# Mutating a minibinder against the FAD-subunit of nicotinate dehydrogenase

## The starting design

The starting design is a 93-residue helical minibinder that lies across helices, strands and loops of an archaeal nicotinate dehydrogenase FAD-subunit. All structures and outcomes here are computed, and none has been tested by experiment.

Target: MVSLYDIQVFTPRTLEEALELLDKMGGRTKIIAGGTDLIIQMRHGLAPRRDLINIYGLRELRYIREEHGMVRIGALTTFSEIAASEPIQKHVPFLAEAANTIGSIQIMNKATIGGNLVNASPAADSLPPLYVLDASVKIVGRKGERTVSIERFYKGYKKMDIAPDEILAEISFKIPDTDGRGLFFKHGLRLGDAISVVNGAVWMRRREGVIEDVKISLGAVAPTVVRARRSEEILKGAKPDDENLRQAARAVIHDISPIDDVRGSAGYRAEMAVNYVYMALKRLVMGR

Starting binder: MKERTWEELDEIQDIMGEAFYKLLKALGVTDEQLFENGGKISEDELQALMEEAGIASPEIQSELQDRFLELYDEGKDADEIAESLLELVKERR

Here is the predicted structure of the unmutated complex.
Amino acid sequence: MVSLYDIQVFTPRTLEEALELLDKMGGRTKIIAGGTDLIIQMRHGLAPRRDLINIYGLRELRYIREEHGMVRIGALTTFSEIAASEPIQKHVPFLAEAANTIGSIQIMNKATIGGNLVNASPAADSLPPLYVLDASVKIVGRKGERTVSIERFYKGYKKMDIAPDEILAEISFKIPDTDGRGLFFKHGLRLGDAISVVNGAVWMRRREGVIEDVKISLGAVAPTVVRARRSEEILKGAKPDDENLRQAARAVIHDISPIDDVRGSAGYRAEMAVNYVYMALKRLVMGR
Amino acid sequence: MKERTWEELDEIQDIMGEAFYKLLKALGVTDEQLFENGGKISEDELQALMEEAGIASPEIQSELQDRFLELYDEGKDADEIAESLLELVKERR
């Protein structure tokens, strides 16, 4: 257990103040939104001790907006708020389902969508839905802002396209077509619902008897969440029969690179990923 | 790769959770350590407990998970599985 007595916590009242602090401190601080997960890591010696900038009070980053065919979610919006949000439930109920899963976890940094994304767990339950939505993140700094696709934002295990003096401010995505359907799944160690062994999301739009579009994402099966592009290519334009669904599900092995870790063996996770993708595709095809 | 139903996938999760709970308890992890903050344990906290119990290495986890699935497919219950996993851990010490 590491003592935290001499760590300073700064609590800016505006995004501008937060950015000023980050600019002046040159990345010697860490950003928290309530901070429980990082504090636990530092107490156990799993992360270096640093002074903290607590952005929990930045109400300007807490919102869910539907505008111009887009959903925009401020980074300090909680998963409880996402799960209860009418625009989310209406347009992307599979994201609401994932948010309900996260909301049962008592770690404050994981309670906000921004904190969850910056924590960068390869198994974060929020990420597979965001990947099939082709979501983007807005990154802000003193010198300006930029928007990055979520797939490009994650560069590797716990590696993100964000500088120490920048803040993730917003997550956004286009509202998917109303004739499409999505599904979120999670296979986990049911010991307090703490660990996903495999999670994922599937979105599909069928037209004129074929799968016109499909997006498949998987977490906990690579250093980052991945899109199963090989499986998507097999299904695009295909009839939704059982043979095609099985072929696509088996093909996920070409897009994953699971490692042996506390979540289980690479072989186990590959088997679960194939099974969950097949069952998810089947459910979407059958309308249940 | 064995094909599995939603029901089997759900059951696997329940039995794996119970078996690993029993394994951790047999390795000296306490209920207080596992459930102190409202009965939930974070990914990082569980990782730390597994490291203290000597079972966090990728090699050991791969063996435990593969053995779990083998025993599940043989129809073993969580108690039988936990006992076998404990034997595996003791053999590696």
């Amino acid at each position: 257990m590491v003592s935290l007595y001499d760590i300073q916590v700064f609590t800016p009242r505006t995004l501008e103040e937060a950015l000023e602090l980050l600019d002046k401190m040159g990345g010697r601080t860490k950003i928290i939104a309530g901070g429980t997960d990082l504090i636990i890591q530092m107490r156990h010696g799993l992360a270096p001790r640093r002074d903290l900038i607590n952005i929990y009070g930045l109400r300007e980053l807490r919102y869910i907006r539907e505008e111009h065919g887009m959903v925009r979610i401020g980074a300090l919006t909680t998963f409880s708020e996402i799960a209860a949000s009418e625009p989310i439930q209406k347009h992307v109920p599979f994201l609401a389902e994932a948010a309900n899963t996260i909301g049962s976890i008592q770690i404050m940094n994981k309670a906000t969508i921004g904190g969850n994304l910056v924590n960068a767990s390869p198994a974060a339950d929020s990420l597979p839905p965001l990947y099939v939505l082709d979501a983007s993140v807005k990154i802000v700094g003193r010198k300006g802002e930029r928007t990055v696709s979520i797939e490009r934002f994650y560069k590797g295990y716990k590696k993100m396209d964000i500088a120490p003096d920048e803040i993730l401010a917003e997550i956004s995505f286009k509202i998917p077509d109303t004739d499409g359907r999505g599904l979120f799944f999670k296979h986990g160690l049911r010991l307090g619902d703490a660990i996903s062994v495999v999670n994922g999301a599937v979105w599909m739009r069928r037209r004129e008897g074929v799968i016109e579009d499909v997006k498949i994402s998987l977490g906990a099966v690579a250093p980052t969440v991945v899109r199963a592009r090989r499986s998507e290519e097999i299904l695009k334009g295909a009839k939704p029969d059982d043979e095609n669904l099985r072929q696509a599900a088996r093909a996920v092995i070409h897009d994953i690179s699971p490692i042996d870790d506390v979540r289980g063996s690479a072989g186990y996770r590959a088997e679960m990923a194939v099974n969950y993708v097949y069952m998810a595709l089947k459910r979407l095809v059958m309308g249940r | 790769m064995k094909e599995r139903t939603w029901e089997e996938l759900d059951e696997i999760q329940d039995i794996m959770g119970e078996a690993f709970y029993k394994l951790l308890k047999a390795l000296g992890v306490t209920d207080e350590q596992l459930f102190e903050n409202g009965g939930k344990i974070s990914e990082d906290e569980l990782q730390a407990l597994m490291e203290e119990a000597g079972i966090a290495s990728p090699e050991i986890q791969s063996e435990l998970q593969d053995r779990f699935l083998e025993l599940y497919d043989e129809g073993k219950d969580a108690d039988e599985i936990a006992e076998s996993l404990l034997e595996l851990v003791k053999e590696r010490r």

The binder's N-terminal loop rests against the target helix bearing Glu271 and Asn275. Its first helix runs past the target's His187, Arg190 and Leu191, its third meets target Ile195 and Arg263, and its fourth lies by target Ser265 and Tyr268.

Each round mutates the parent, the best design so far. Mutated residues always belong to the binder.

## Round 1: glutamine in place of Asp10, phenylalanine in place of Leu24

Q: In the first helix, Asp10 forms a salt bridge with target Arg190, and Leu24 grazes target Leu191. How does changing both fare?

A: Predicted affinity rises, and this becomes the parent. Gln10 hydrogen-bonds to Arg190, while Phe24 settles against Leu191. The larger ring plausibly covers that hydrophobic residue better, though neither mutation is tried alone.

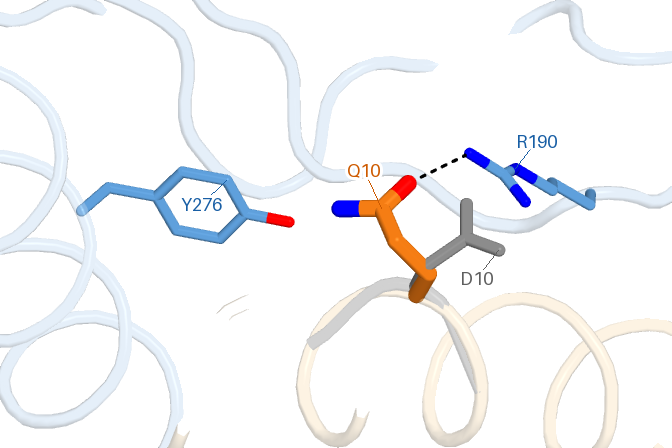
Glutamine in place of Asp10 near target Arg190 and Tyr276, with the old side chain gray, the new one orange and target residues blue. Only one of the repeated predictions is pictured each time, with dashes for its possible hydrogen bonds; the description keeps to bonds found in a majority of the models.

## Round 2: phenylalanine in place of Lys2, lysine in place of Glu43

Q: Lys2's backbone hydrogen-bonds to target Asn275. Glu43, in the third helix, pairs with target Arg263, hydrogen-bonds to Ser121 and touches Ile195. What follows from replacing them?

A: The pair is expected to reduce affinity sharply and is dropped. Phe2 only brushes Asn275, and Lys43 puts a positive charge beside Arg263. Repulsion is a likely cause, but either mutation could contribute.

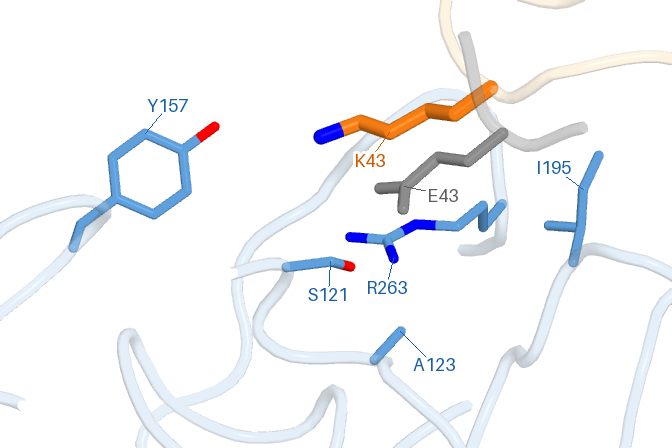
Lysine in place of Glu43, with target Ser121, Ile195 and Arg263.

## Round 3: asparagine in place of Glu36, glutamine in place of Met50

Q: Glu36, in the second helix, has no lasting target contact. Met50, in the third, leans on target Val262. What do two amides do here?

A: They come out far ahead in the prediction, and both are kept. Asn36 stays off the target, while Gln50 hydrogen-bonds to Val262's backbone. Satisfying an exposed loop backbone may help, although removing Glu36's charge could also matter.

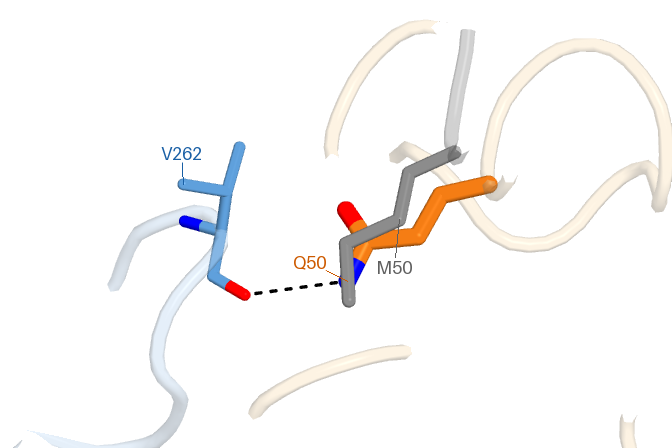
Glutamine in place of Met50, beside target Val262.

## Round 4: glutamate in place of Gln10

Q: Gln10 hydrogen-bonds to target Arg190. How does an acid of the same length compare?

A: It is expected to enhance affinity and joins the parent. Glu10 forms a salt bridge with Arg190, and binder Ile41 gains a backbone hydrogen bond to target Ile195. Adding charge attraction at glutamine's reach probably explains the gain.

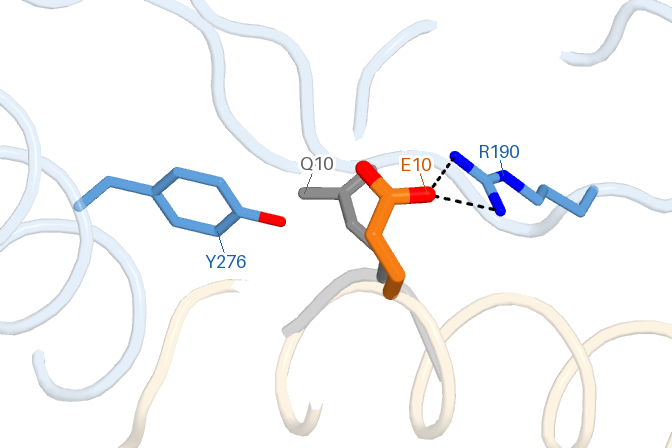
Glutamate in place of Gln10, with target Arg190 and Tyr276.

## Round 5: proline in place of Gly39

Q: Gly39, in the loop after the second helix, makes a backbone hydrogen bond with target Asp193. What does proline do?

A: Predicted affinity falls steeply, so glycine stays. That bond survives, but neighbouring Lys40 and Ile41 lose hydrogen bonds to the backbone of target Ile102 and Ile195. Proline's rigid ring probably distorts the loop.

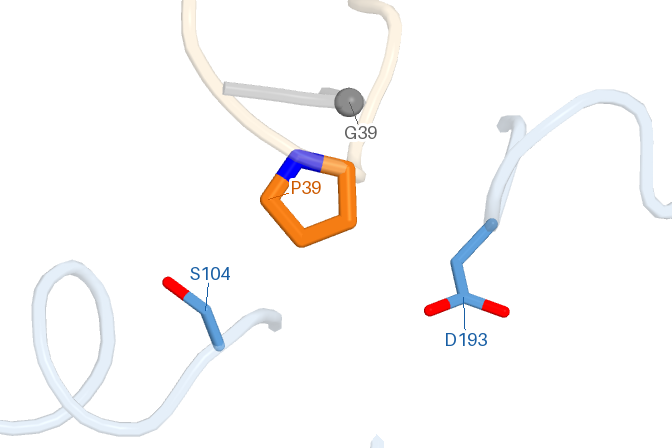
Proline in place of Gly39, near target Ser104 and Asp193.

## Round 6: phenylalanine in place of Arg4

Q: Arg4, in the N-terminal loop, forms a salt bridge with target Glu271 and holds Asn275 through its backbone. How does an aromatic ring fare?

A: It is far inferior by the score and is discarded. Phe4 keeps the backbone bond and touches target Met272 and Asn275. The salt bridge disappears, as does the backbone bond between binder Gly17 and target Leu189. The contacts do not settle which loss matters.

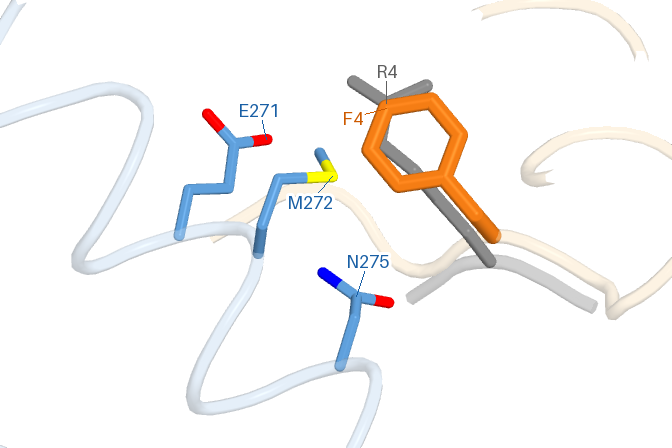
Phenylalanine in place of Arg4, with target Glu271, Met272 and Asn275.

## Round 7: valine in place of Ser42

Q: Ser42, just before the third helix, makes only glancing contact with target Ile195. What is the effect of valine?

A: The variant comes out behind in the prediction, and serine remains. Val42 reaches target Ile40, but binder Ser62 loses its hydrogen bond to target Asp260. Serine often caps the start of a helix, so valine may unsettle this one.

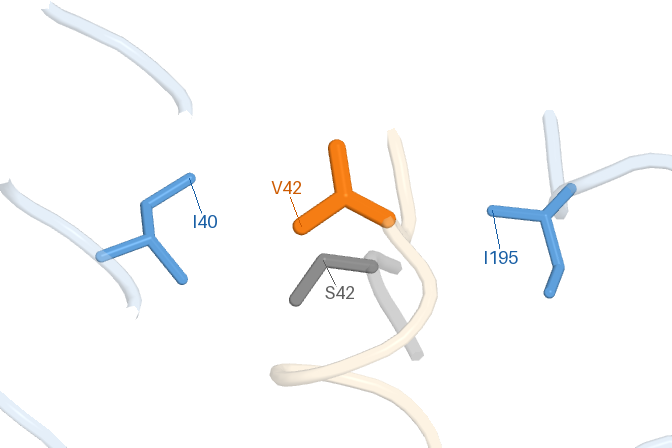
Valine in place of Ser42, near target Ile40 and Ile195.

## Round 8: tyrosine in place of Leu34, threonine in place of Ser62

Q: Leu34, in the second helix, rests on target Leu191. Ser62, in the fourth, hydrogen-bonds to target Asp260 and touches Ser265. What happens when both grow?

A: The combination is predicted to be very damaging and is set aside. Tyr34 hydrogen-bonds to Leu191's backbone, but binder Phe24 loses contact with that leucine. Thr62 stays against Asp260 without the hydrogen bond. Crowding at either site could be responsible.

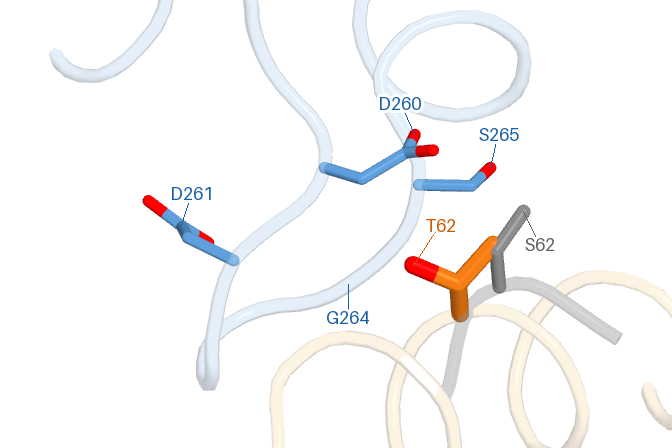
Threonine in place of Ser62, with target Asp260, Asp261, Gly264 and Ser265.

## Round 9: phenylalanine in place of Gln13

Q: Gln13, in the first helix, lies against target His187 and hydrogen-bonds to Arg190, Tyr276 and the backbone of Gly188. How does phenylalanine compare?

A: Predicted affinity drops heavily, and the parent stands. Phe13 merely touches Gly188, while binder Glu10 loses its salt bridge and Gly17 its backbone bond. This polar site seems to need an amide's hydrogen bonding, which the ring cannot supply.

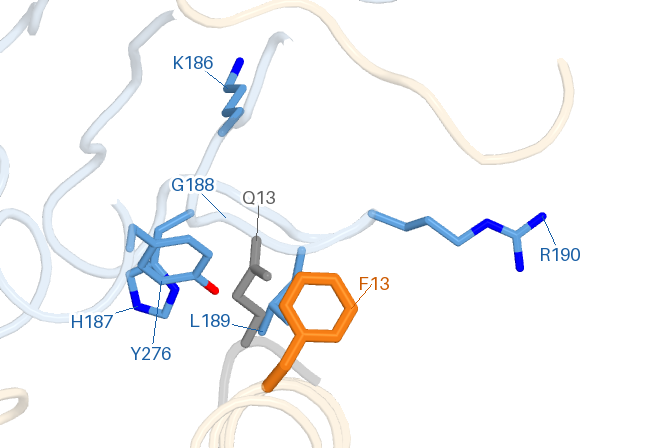
Phenylalanine in place of Gln13, among target His187, Gly188, Arg190 and Tyr276.

## Round 10: glutamate in place of Lys2, arginine in place of Glu3

Q: Lys2's backbone bonds to target Asn275, and Glu3 pairs with target Arg246. What comes of reversing both charges?

A: The variant lands far behind in the prediction and is not kept. Glu2 now forms salt bridges with target Arg246 and Arg250, and Arg3 takes over the backbone bond to Asn275. The loop appears to slip by a residue, which may cost more than the new pairings return.

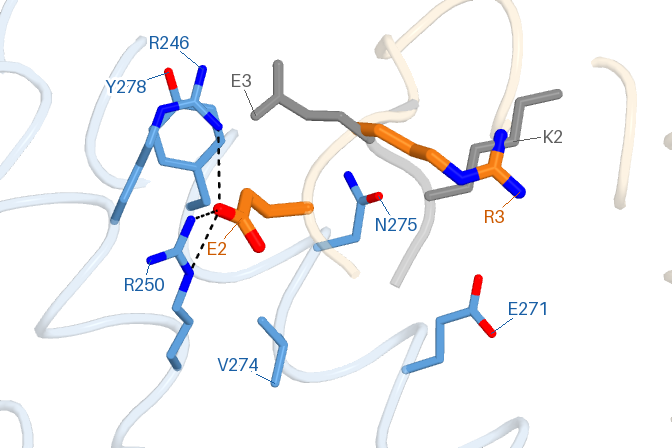
Glutamate in place of Lys2 and arginine in place of Glu3 near target Arg246, Arg250 and Asn275, with the old binder laid onto the new pose.

## Round 11: glutamate in place of Gln13, arginine in place of Phe35

Q: Gln13 hydrogen-bonds to target Gly188, Arg190 and Tyr276. Phe35, in the second helix, covers target Leu191 and Gly192. How do charged replacements fare?

A: They are expected to reduce affinity greatly, so neither is carried forward. Glu13 bonds to target His187 and Tyr276 and pairs with Arg190, but binder Glu10 loses that partner. Like phenylalanine, glutamate lacks the donor to bond with Gly188's backbone. Arg35 makes no stable contact, so lost hydrophobic cover may share the blame.

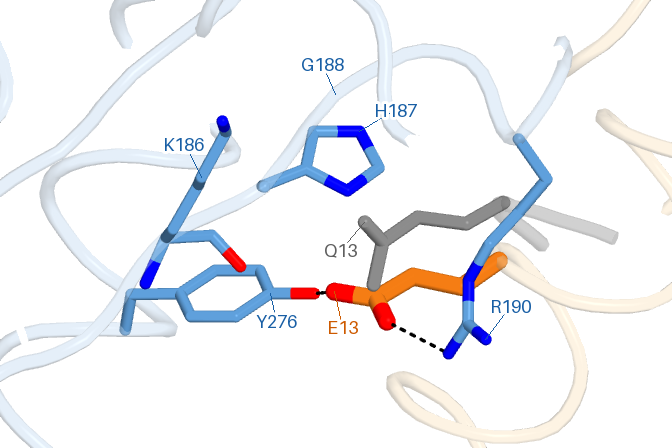
Glutamate in place of Gln13, with target His187, Gly188, Arg190 and Tyr276.

## Round 12: valine in place of Ile41

Q: Loop residue Ile41 touches target Leu191 and Ala194 and makes backbone hydrogen bonds with Asp193 and Ile195. What does shortening it do?

A: The mutation is predicted to be tolerated, with no clear gain, so isoleucine stays. Val41 retains only the bond to Ile195, while binder Leu46 picks up target Leu189. That contact may offset the losses.

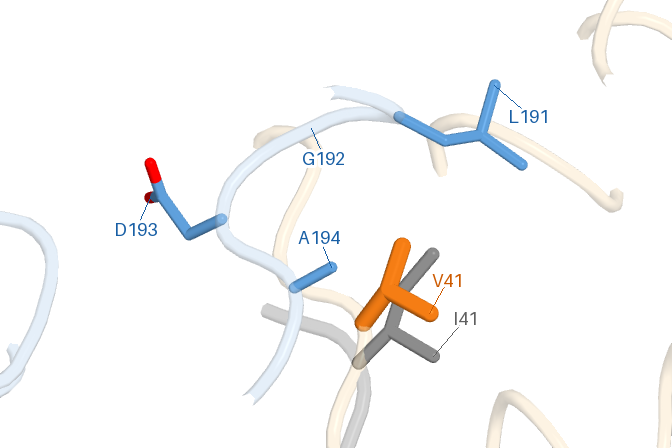
Valine in place of Ile41, beside target Leu191, Gly192, Asp193 and Ala194.

## Round 13: valine in place of Leu46

Q: Leu46, in the third helix, sits against target Val262. What does shortening this side chain do?

A: By the score it is much inferior, and leucine is retained. Val46 loses Val262 and only skims target Ile195, while binder Gly39 and Lys40 lose hydrogen bonds to the target. Valine probably lacks the reach, and it suits helices less well.

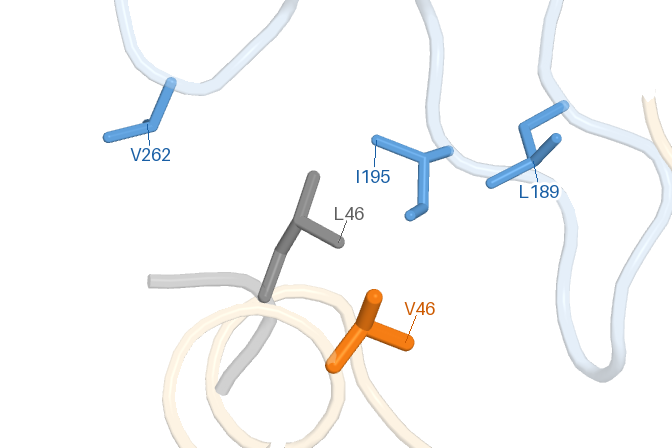
Valine in place of Leu46, with target Leu189, Ile195 and Val262.

## Round 14: proline in place of Gln65

Q: Gln65, in the fourth helix, hydrogen-bonds to the backbone of target Arg263 and Ser265 and touches Gly264 and Tyr268. How does proline fare?

A: Predicted affinity falls a long way, leaving the parent unchanged. Pro65 touches the target loop from Val262 to Ser265, and Tyr268 too, but makes no hydrogen bonds. Those lost bonds and proline's tendency to bend helices are the likely costs.

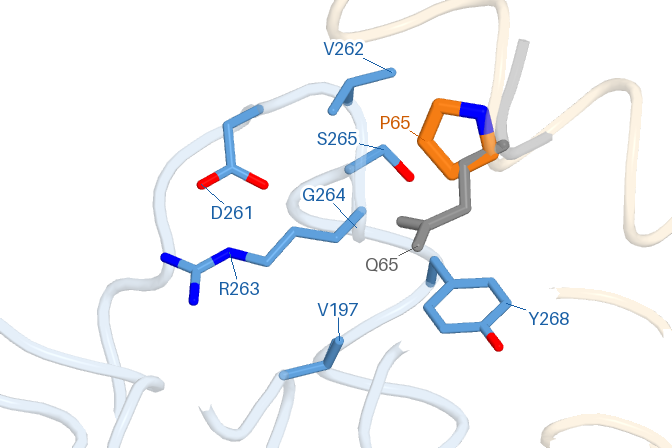
Proline in place of Gln65, with target Val262, Arg263, Gly264, Ser265 and Tyr268.

## Round 15: tyrosine in place of Glu3

Q: Glu3 forms a salt bridge with target Arg246. What happens with an uncharged aromatic residue?

A: It comes out about level in the prediction and is not adopted. Tyr3 lies against target Arg246 and Tyr278 and hydrogen-bonds to Arg250, apparently a fair exchange for the salt bridge.

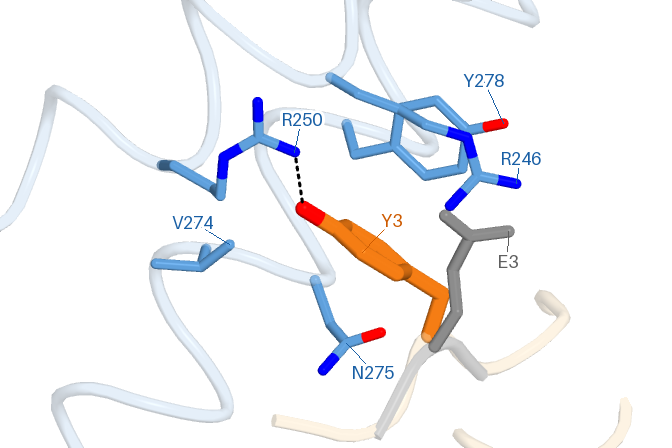
Tyrosine in place of Glu3, with target Arg246, Arg250 and Tyr278.

## Round 16: phenylalanine in place of Thr5, methionine in place of Leu69

Q: Thr5, just before the first helix, lightly touches target Met279. Leu69, in the fourth helix, rests on target Tyr268 and Met272. What do these hydrophobic replacements do?

A: Together they are predicted to be severely damaging and are dropped. The model cannot place this binder reliably, so there are no trustworthy contacts to explain the result or single out either mutation.

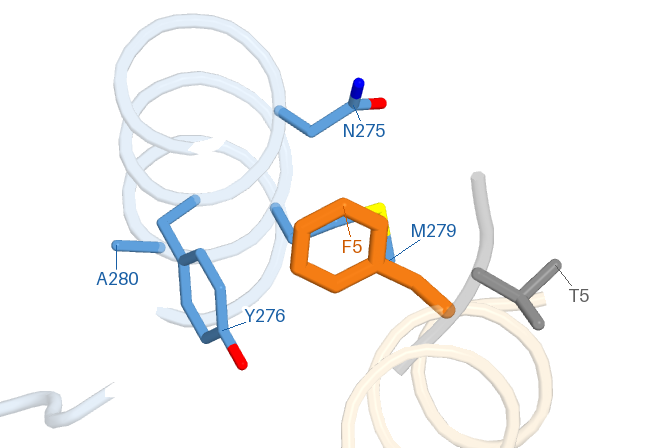
Phenylalanine in place of Thr5 near target Asn275, Tyr276 and Met279, with the variant laid onto the earlier design's pose.

## Round 17: arginine in place of Glu3, tyrosine in place of Arg4

Q: Glu3 and Arg4 form salt bridges with target Arg246 and Glu271, respectively. What follows from replacing both?

A: Predicted affinity is essentially unchanged, and the parent stays. Arg3 lies against Arg246 despite their like charges. Tyr4 touches target Met272 and keeps the backbone bond to Asn275, while binder Lys2 gains one to Glu271. Neither salt bridge appears essential, so the lost charge pair alone is unlikely to explain Phe4's poor showing.

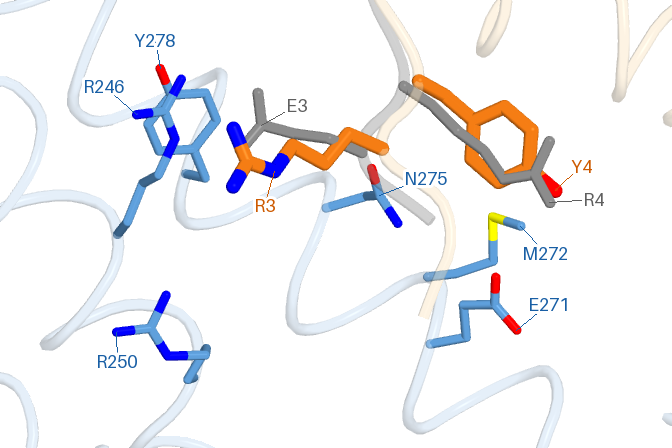
Arginine in place of Glu3 and tyrosine in place of Arg4, with target Arg246, Glu271, Met272 and Asn275.

## The resulting design

The best design is the parent from round 4, with glutamate in place of Asp10, phenylalanine in place of Leu24, asparagine in place of Glu36 and glutamine in place of Met50. It comes out far ahead of the start in the prediction, with a confidently modelled interface.

Final binder: MKERTWEELEEIQDIMGEAFYKLFKALGVTDEQLFNNGGKISEDELQALQEEAGIASPEIQSELQDRFLELYDEGKDADEIAESLLELVKERR

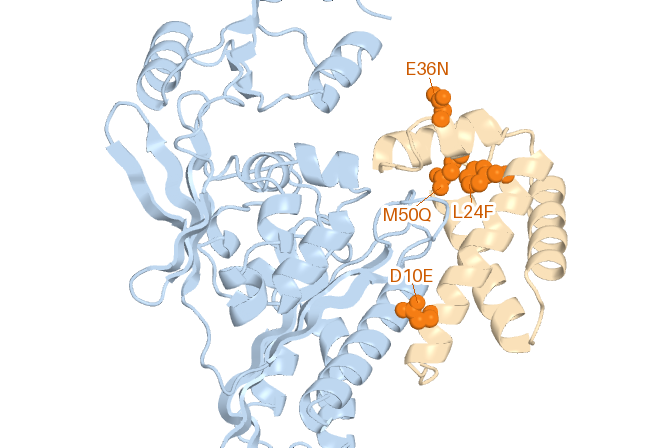
The whole final complex, with the target pale blue, the binder pale orange and side chains that differ from the start as orange spheres.

## What this target wants from a binder

Along the target's stretch from His187 to Ile195, the predictions favor glutamine at binder position 13, glutamate over glutamine at 10, and glycine over proline at 39. The best design surrounds target Leu191 with Tyr21, Phe24, Leu34, Phe35 and Ile41, suggesting a need for hydrophobic cover, though only position 41 is varied alone.

Along the target loop from Asp260 to Ser265, they favor leucine at binder position 46 and glutamine at 65. Paired mutations give more tentative support to Glu43 facing target Arg263, Gln50 bonding to the target backbone and Ser62 bonding to target Asp260.

Binder positions 3 and 41 allow some variation, as does 4 with tyrosine alongside Arg3. The predictions disfavor proline at 39 or 65, valine at 42 or 46, phenylalanine at 4 or 13, and probably a positive charge at 43. New contacts seem to help only when the surrounding hydrogen bonds survive.